# Mutating a helical minibinder against a bacterial kinase

Target, a bacterial kinase: MLYIFSGLPATGKSTLSSMLARELRAVYLRVDVVEQAMRDAGAKVDGPEGYIVCYALASQNLRLGLNVIADTVNPIPITREAWRNAAESVKAPFVEIEVVCSDQNEHRQRVETRAVDIPGLVFPAWEQVIHREYDAWDRDRIVIDTAHQTAADSFEQLCQQLEGVRGQIS

Starting binder, 65 residues: MEEGMSPEELRKYKRKEKRKLVEEYFEKIKRIKEAGDDDDDDEERNEKIRKLLLEMMFRYIKIQV

Here is the predicted structure of the unmutated complex.
């Protein structure tokens, strides 16, 4: 199954996606990691290159019968359809998960105090996060609001909602 | 006379162009999905859709900048 995580920077998306990847022993595809590795290799990354690499890797690993976690901002209908297509093209199931932080003050504090977990990555400033293109969702998805709760609480809620989805696919 | 636009007018123009692009490509993708019924041509259909999505992403980025 492809687990497609979406959300603005610092919403807790990468925390939840990495926790799920560990629990499932899944292939973990993080677009920011791919893009930083490309920059470290001397490539310019000013387009969809990181997403394109991750779509190909997702399809290949799904073809092998492995679970795949996609950790991306996923801001626009194009990127969202391309993630669904990566699974559909190999007849694999997918689930879409949006991670939000509904408390703007808490979200800002996370942006401004976030530690670097990708060597060489420059995190965006708060103004860049709130003005980032992120289209409203026009379809059903799992929504996890990380405001006012621990990562463990958010992960428990995610697992409960995933139980319903995985039971329907089986 | 795109150079004569205010920052707000330019943002509105770019949003409109992005919307047109997305609608054009999703209509093409929808037609490909509707033409395919089952397992026949699935791999060819999926490759067509993948190529359209890549084209759309590259064109979308050009409008963004």
């Amino acid at each position: 199954m492809l687990y497609i995580f979406s959300g603005l920077p610092a919403t807790g998306k990468s925390t939840l996606s990495s926790m799920l990847a560990r629990e499932l022993r899944a292939v973990y595809l993080r677009v920011d990691v791919v893009e930083q590795a490309m920059r470290d290799a001397g490539a310019k990354v000013d387009g969809p290159e990181g997403y394109i690499v991750c779509y190909a890797l997702a399809s290949q690993n799904l073809r092998l019968g492995l679970n795949v976690i996609a950790d991306t901002v996923n801001p626009i209908p194009i990127t969202r359809e391309a993630w669904r297509n990566a699974a559909e093209s190999v007849k694999a199931p997918f689930v879409e998960i949006e991670v939000v932080c509904s408390d703007q003050n808490e979200h800002r504090q996370r942006v401004e105090t976030r530690a670097v977990d990708i060597p060489g990555l420059v995190f965006p400033a708060w103004e860049q996060v709130i003005h980032r293109e992120y289209d409203a969702w026009d379809r059903d998805r799992i929504v996890i609001d990380t405001a006012h709760q621990t990562a463990a609480d958010s992960f428990e809620q995610l697992c409960q909602q995933l139980e319903g989805v995985r039971g329907q696919i089986s | 006379m795109e150079e004569g636009m205010s920052p707000e007018e330019l943002r509105k123009y770019k949003r409109k162009e992005k919307r047109k692009l997305v609608e054009e490509y999703f209509e093409k993708i929808k037609r490909i999905k509707e033409a395919g019924d089952d397992d026949d041509d699935d791999e060819e259909r999926n490759e067509k859709i993948r190529k359209l999505l890549l084209e759309m992403m590259f064109r979308y980025i050009k409008i963004q900048v």

The site was a largely helical surface of the kinase. In the starting model, the binder's second helix lay across target Pro48, Ile52, Tyr55 and Ile78 and extended toward Asn85 and Ser89. Its first helix met target Pro77 and Ile78, as well as the acidic Glu81 and Glu133.

All structures and binding effects described here came from computer prediction, not from experiments. Each round mutated the best design so far and was compared with it.

## Round 1: F58V

F58V was predicted to impair binding. Binder Phe58, on the second helix, had rested against target Pro48 and Ile52. The shorter valine reached only Pro48, and a new contact between binder Ile61 and that proline apparently did not make up the difference.

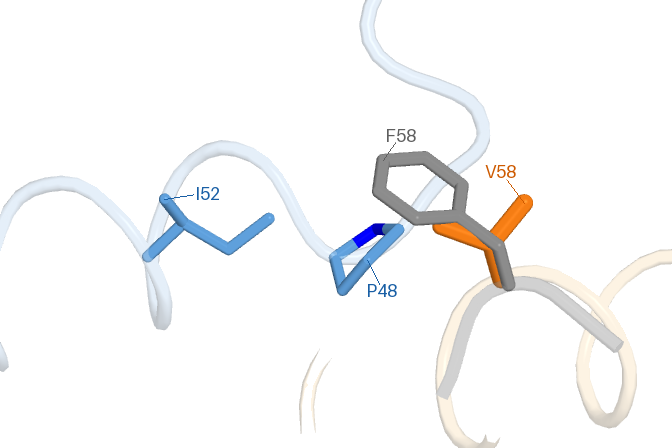
F58V beside target Pro48 and Ile52, with the old side chain in gray, the new one in orange and target residues in blue. Each close-up shows one of several predicted models, with close polar atoms joined by dashes; a bond that most other predictions lack is treated as absent in the text.

## Round 2: D39E

D39E left predicted binding essentially unchanged. Binder Asp39 sat in a loop with no lasting contact to the kinase, and glutamate, with the same charge on a slightly longer chain, found none either.

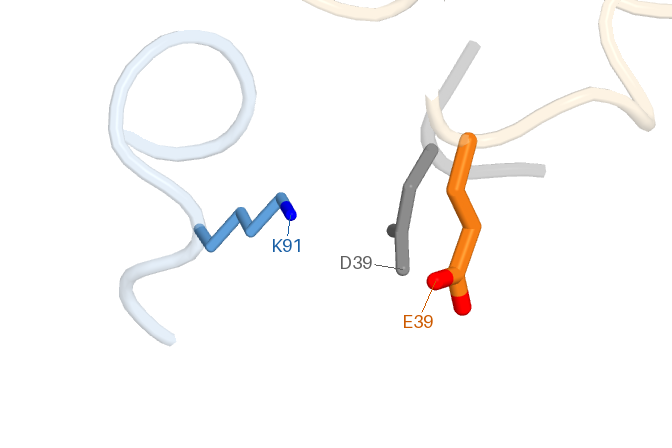
D39E, shown with target Lys91.

## Round 3: Y60F

Y60F was predicted to impair binding severely. Binder Tyr60, on the second helix, had nestled against target Ile76, Ile78 and Glu133 and hydrogen-bonded to the glutamate. With phenylalanine, the binder could not be placed reliably. The two residues differ only by a hydroxyl, which pointed to that group as an important partner for Glu133.

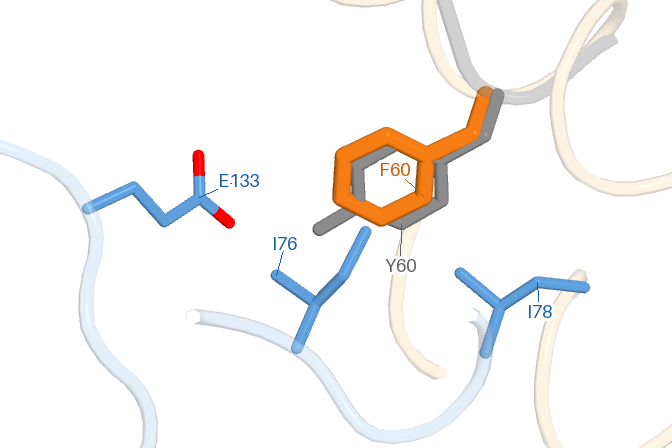
Y60F among target Ile76, Ile78 and Glu133.

## Round 4: Y60H

Y60H also impaired predicted binding, though less drastically. Histidine kept the contacts with target Ile76 and Ile78 but lost Glu133. Its polar ring may have been easier to accommodate near an acid than phenylalanine's, yet too short to replace the tyrosine's hydrogen bond.

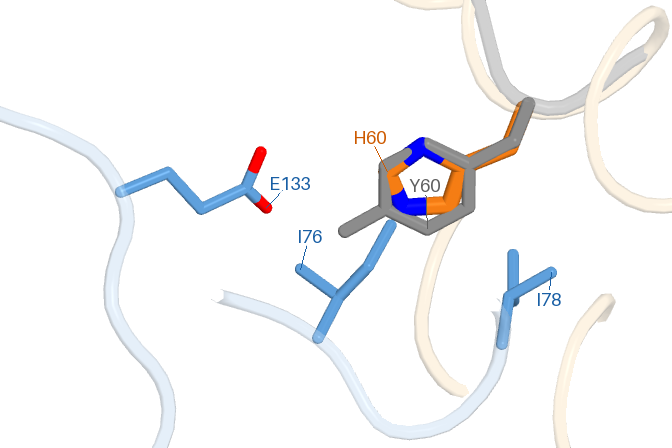
Y60H with target Ile76, Ile78 and Glu133.

## Round 5: F58Y

With F58Y, predicted binding stayed about level. Tyrosine covered target Pro48 and Ile52 just as phenylalanine had, suggesting that the ring did the work and the hydroxyl was merely tolerated. Binder Phe58 was retained.

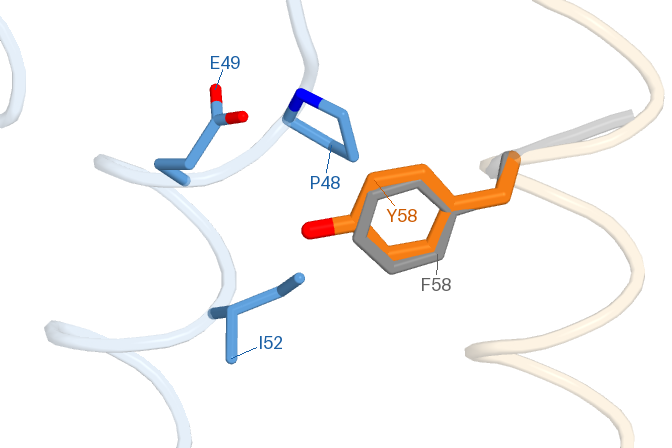
F58Y near target Pro48, Glu49 and Ile52.

## Round 6: Q64S

Q64S made no appreciable difference to predicted binding. Binder Gln64, at the end of the second helix, only grazed target Glu133, and serine did the same. Binder Ile61 picked up a contact with target Pro48, to no evident benefit.

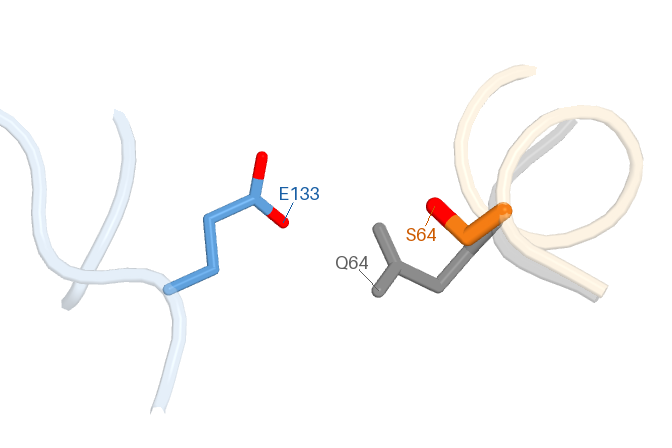
Q64S next to target Glu133.

## Round 7: F26M + R50K + F58S

F26M + R50K + F58S was predicted to impair binding greatly, and the resulting complex was too uncertain to interpret. Binder Phe26, on the first helix, had leaned on target Pro77 and Glu81, while binder Arg50 had only brushed target Asn85. Serine at 58 removed the ring over target Pro48 and Ile52. Losing two aromatic side chains was a plausible cause, but the three effects could not be separated.

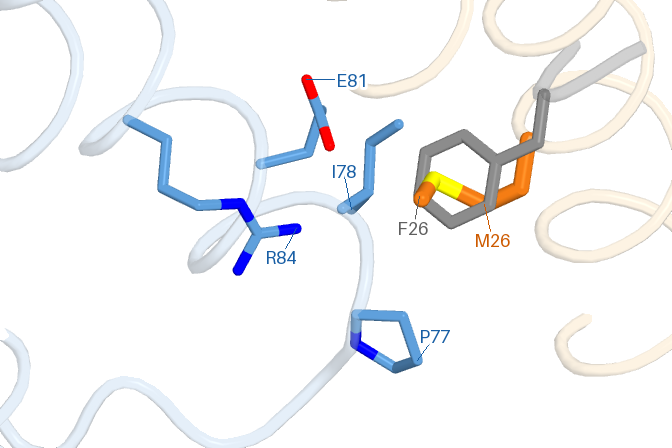
F26M with target Pro77, Ile78, Glu81 and Arg84.

## Round 8: M56F + F58Y + Q64Y

For M56F + F58Y + Q64Y, predicted binding held roughly steady. Binder Tyr58 kept its packing and hydrogen-bonded to target Glu49, and binder Tyr64 hydrogen-bonded to target Glu133. On the first helix, Val22 gained target Pro77, and Tyr25 gained target Ile78 and Glu81.

However, binder Phe56 made only glancing contact with target Ile78, which Met56 had packed against. Binder Met57 and Tyr60 also lost Ile78, and Leu53 lost target Glu81. Gains and losses may have cancelled, and the mutations were not kept.

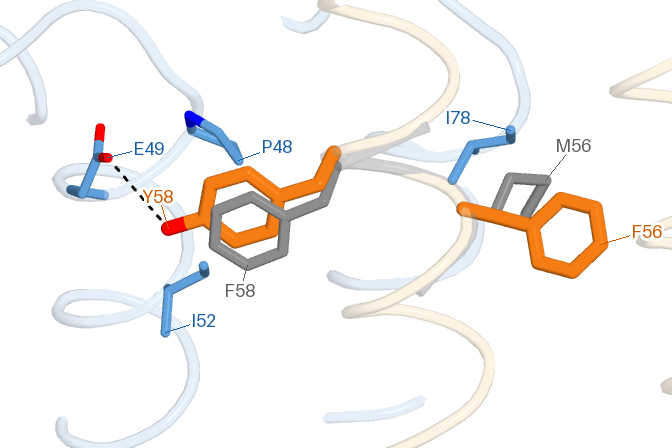
F58Y and M56F with target Pro48, Glu49, Ile52 and Ile78.

## Round 9: F58L

F58L was predicted to impair binding. Like valine, leucine touched target Pro48 but missed Ile52. Hydrophobicity alone therefore seemed insufficient at binder position 58, where only the aromatic rings had spanned both residues.

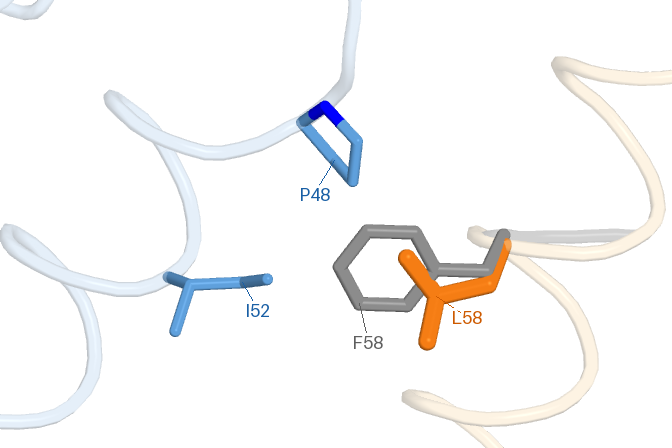
F58L beside target Pro48 and Ile52.

## Round 10: F26W + Y60V + Q64E

A large impairment of binding was predicted for F26W + Y60V + Q64E, with no dependable placement of the binder. Valine removed the ring and hydroxyl that binder Tyr60 had offered to target Ile76, Ile78 and Glu133. Glutamate at 64 added a like charge near Glu133, and tryptophan at 26 added bulk by target Pro77 and Glu81. Earlier rounds made Y60V a likely contributor, though it was never tested alone.

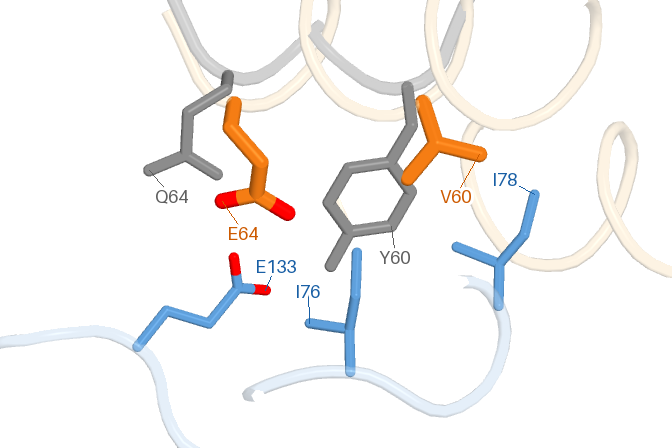
Y60V and Q64E near target Ile76, Ile78 and Glu133.

## Round 11: K33S

K33S sharply impaired predicted binding. Binder Lys33, on the first helix, had formed a salt bridge with target Glu81. Serine is short and uncharged, and the model no longer settled on a clear binding arrangement. That ion pair probably helped hold the helix in position.

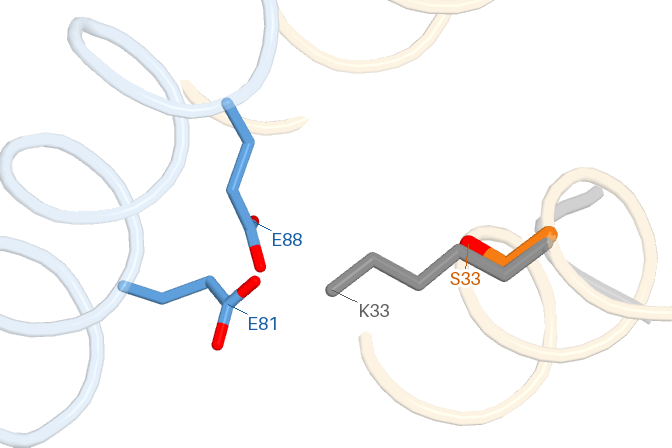
K33S laid onto the earlier design's pose, with target Glu81 and Glu88.

## Round 12: L54A

L54A had little effect on predicted binding. Binder Leu54, on the second helix, had pressed against target Ile52, which alanine scarcely reached. The contact appeared dispensable, perhaps because binder Phe58 covered the same isoleucine. The leucine stayed in the design.

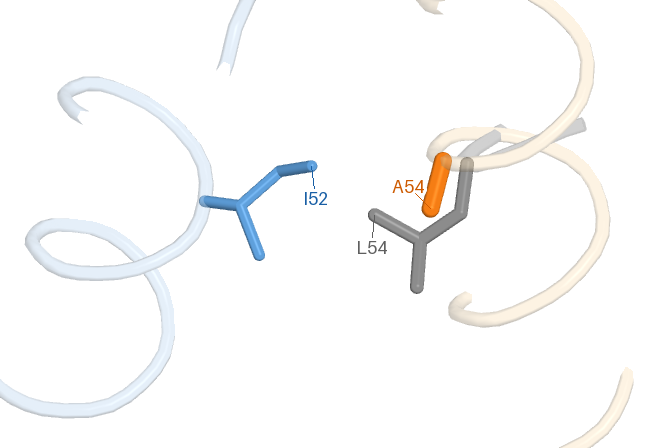
L54A facing target Ile52.

## Round 13: D39N

Predicted binding was much the same with D39N. Neither aspartate nor asparagine engaged the target consistently, so the negative charge at this binder loop position seemed unimportant.

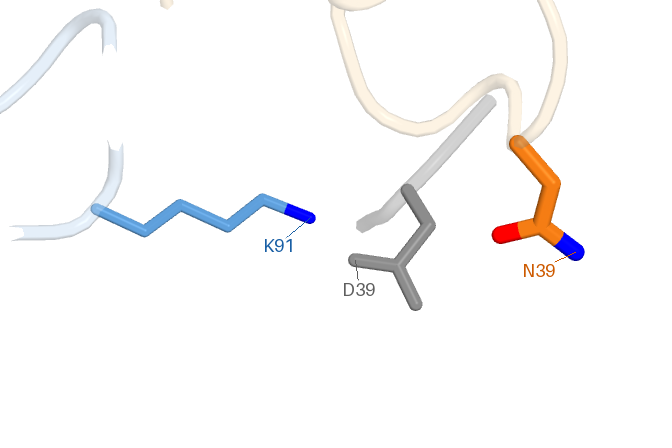
D39N, shown with target Lys91.

## Round 14: N46F

N46F was predicted to improve binding. Binder Asn46, early in the second helix, had touched target Ser89 and hydrogen-bonded to its backbone. Phenylalanine lay against both Glu88 and Ser89, and its own backbone hydrogen-bonded to target Asn85. Binder Ile49 also came into contact with Asn85, while the salt bridge from binder Asp42 to target Lys91 disappeared.

Even polar residues have carbon atoms that a ring can cover, and this broader packing may have outweighed the lost polar interactions. The variant became the best design so far.

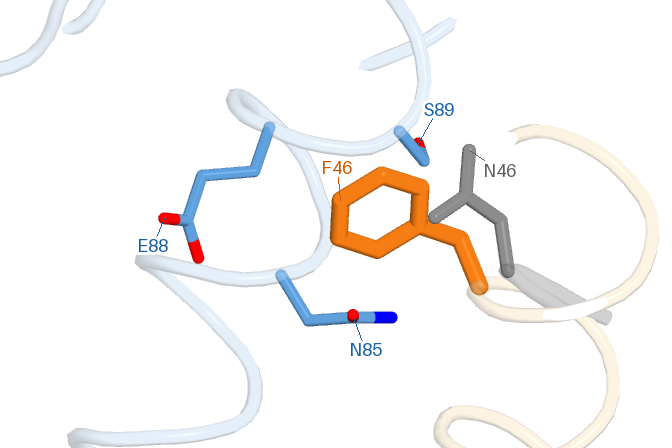
N46F with target Asn85, Glu88 and Ser89.

## Round 15: I49T

I49T, made on the Phe46 design, was predicted to impair binding substantially. The more polar threonine still touched target Asn85, so the local contact did not explain the result. Elsewhere, binder Val22 and Met57 lost target Ile78, and Phe26 lost target Glu81. Binder Leu53 gained Ile78, and Lys18 gained packing against target Glu133. The interface may have shifted unfavorably as a whole.

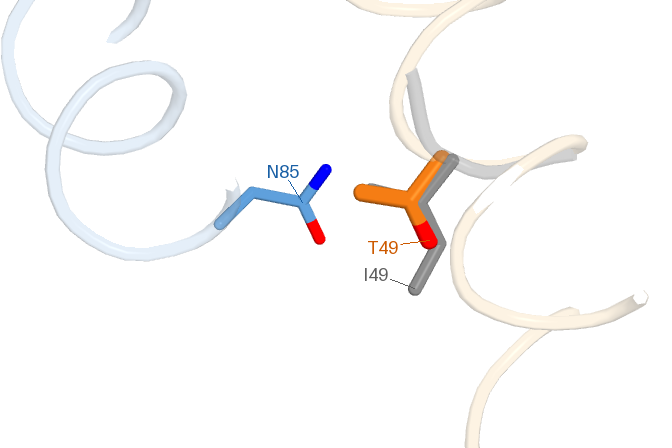
I49T next to target Asn85.

## Round 16: F26H + F46M + I49V

Predicted binding was heavily impaired by F26H + F46M + I49V. Binder His26 had no persistent contact where phenylalanine had met target Pro77 and Glu81. Binder Met46 kept target Ser89 but lost Glu88 and the hydrogen bond to Asn85. Binder Val49 still touched Asn85, and Val22 gained target Pro77. Either ring replacement could have contributed, and an effect of the valine could not be excluded.

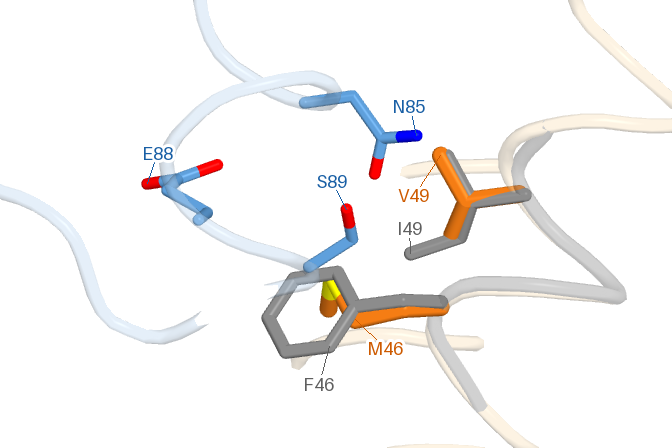
F46M and I49V with target Asn85, Glu88 and Ser89.

## Round 17: K33R + I49T + M56A

K33R + I49T + M56A was predicted to improve binding, and all three mutations were carried forward. Binder Arg33 preserved the salt bridge to target Glu81, Thr49 stayed against target Asn85, and Ala56 still touched target Ile78. Binder Val22 gained target Pro77, Leu53 exchanged Asn85 for Ile78, and Tyr60 lost Ile78.

Arginine's broad charged group may have suited the glutamate, or alanine may have let the helix settle closer, but neither was tested alone. Since I49T by itself had been strongly unfavorable, its effect seemed to depend on the accompanying mutations.

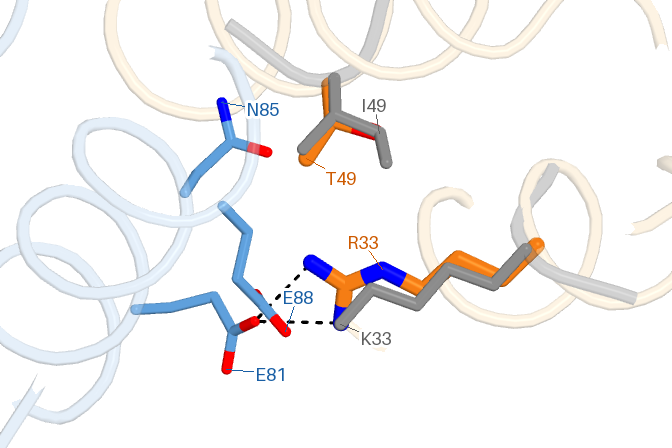
K33R and I49T with target Glu81, Asn85 and Glu88.

## Round 18: Y60Q

Y60Q was predicted to impair binding markedly and left the binder's position unresolved. In the updated design, binder Tyr60 had contacted target Ile76 and Glu133, still hydrogen-bonding to the latter. Glutamine can donate hydrogen bonds but is shorter and more flexible. Together with the earlier substitutions, this suggested that the site needed both the ring and a donor at its tip.

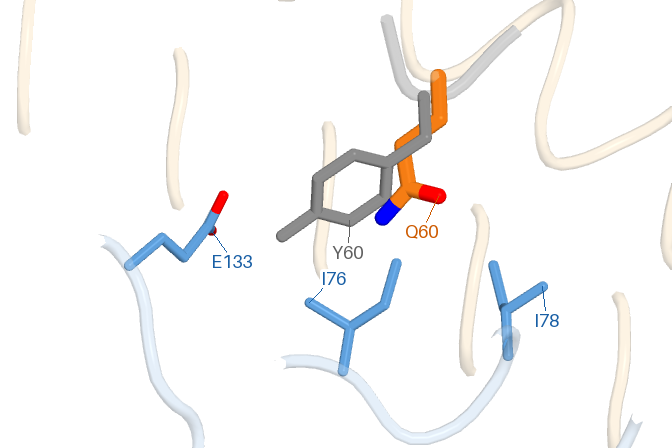
Y60Q laid onto the earlier design's pose, with target Ile76, Ile78 and Glu133.

## Round 19: F26H

On its own, F26H impaired predicted binding. Binder Phe26 had by now covered target Pro77, Ile78 and Glu81, whereas histidine held on to none of them. The smaller, more polar ring was probably a poor match for this largely nonpolar patch.

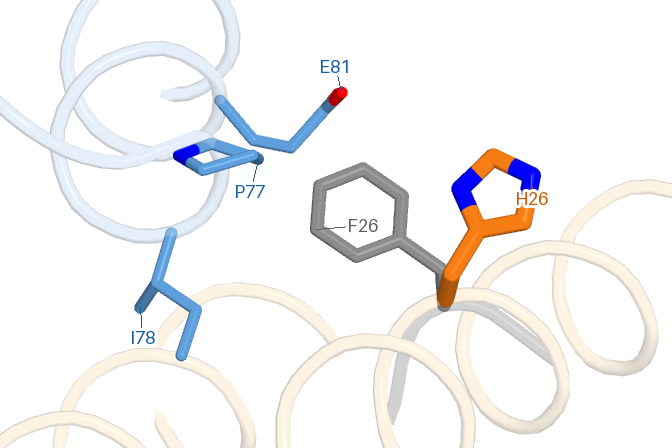
F26H with target Pro77, Ile78 and Glu81.

## The final design and what this target wants

The best design overall came from round 17 and carried K33R + N46F + I49T + M56A. It was predicted to bind far better than the start, with a confidently modelled interface.

Final sequence: MEEGMSPEELRKYKRKEKRKLVEEYFEKIKRIREAGDDDDDDEERFEKTRKLLLEAMFRYIKIQV

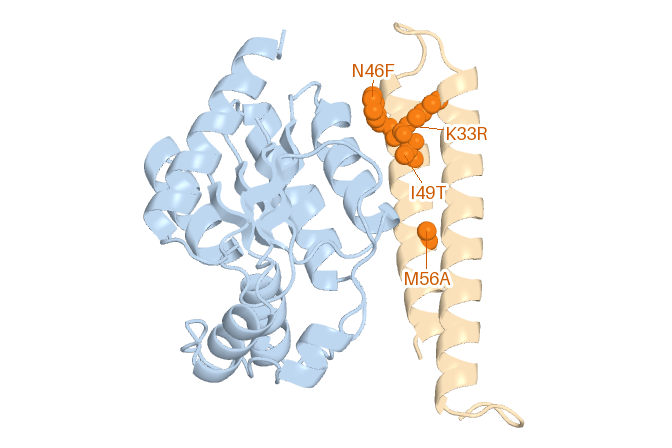
The final complex, with the target in pale blue, the binder in pale orange and side chains that differ from the start as orange spheres.

The predictions favored a hydrophobic center flanked by aromatic rings and polar anchors. In the final model, binder Val22, Phe26, Leu53, Ala56 and Met57 surrounded target Ile78. Binder position 26 was best left as phenylalanine, over target Pro77, Ile78 and Glu81. Position 58 needed phenylalanine or tyrosine to span target Pro48 and Ile52, and position 46 favored phenylalanine against target Glu88 and Ser89.

The target's acids called for specific partners: tyrosine at binder position 60 for Glu133, and a long, positively charged side chain at 33 for Glu81. Binder Lys18 also paired with Glu133, although it was never mutated. Binder positions 39, 54 and 64 tolerated the single substitutions tried, without gain.

The changes to avoid, by these predictions, were replacing Tyr60, removing the charge at 33, putting histidine at 26 and using aliphatic residues at 58. Threonine at 49 was favored only in the company of Arg33 and Ala56, so those three are best kept together.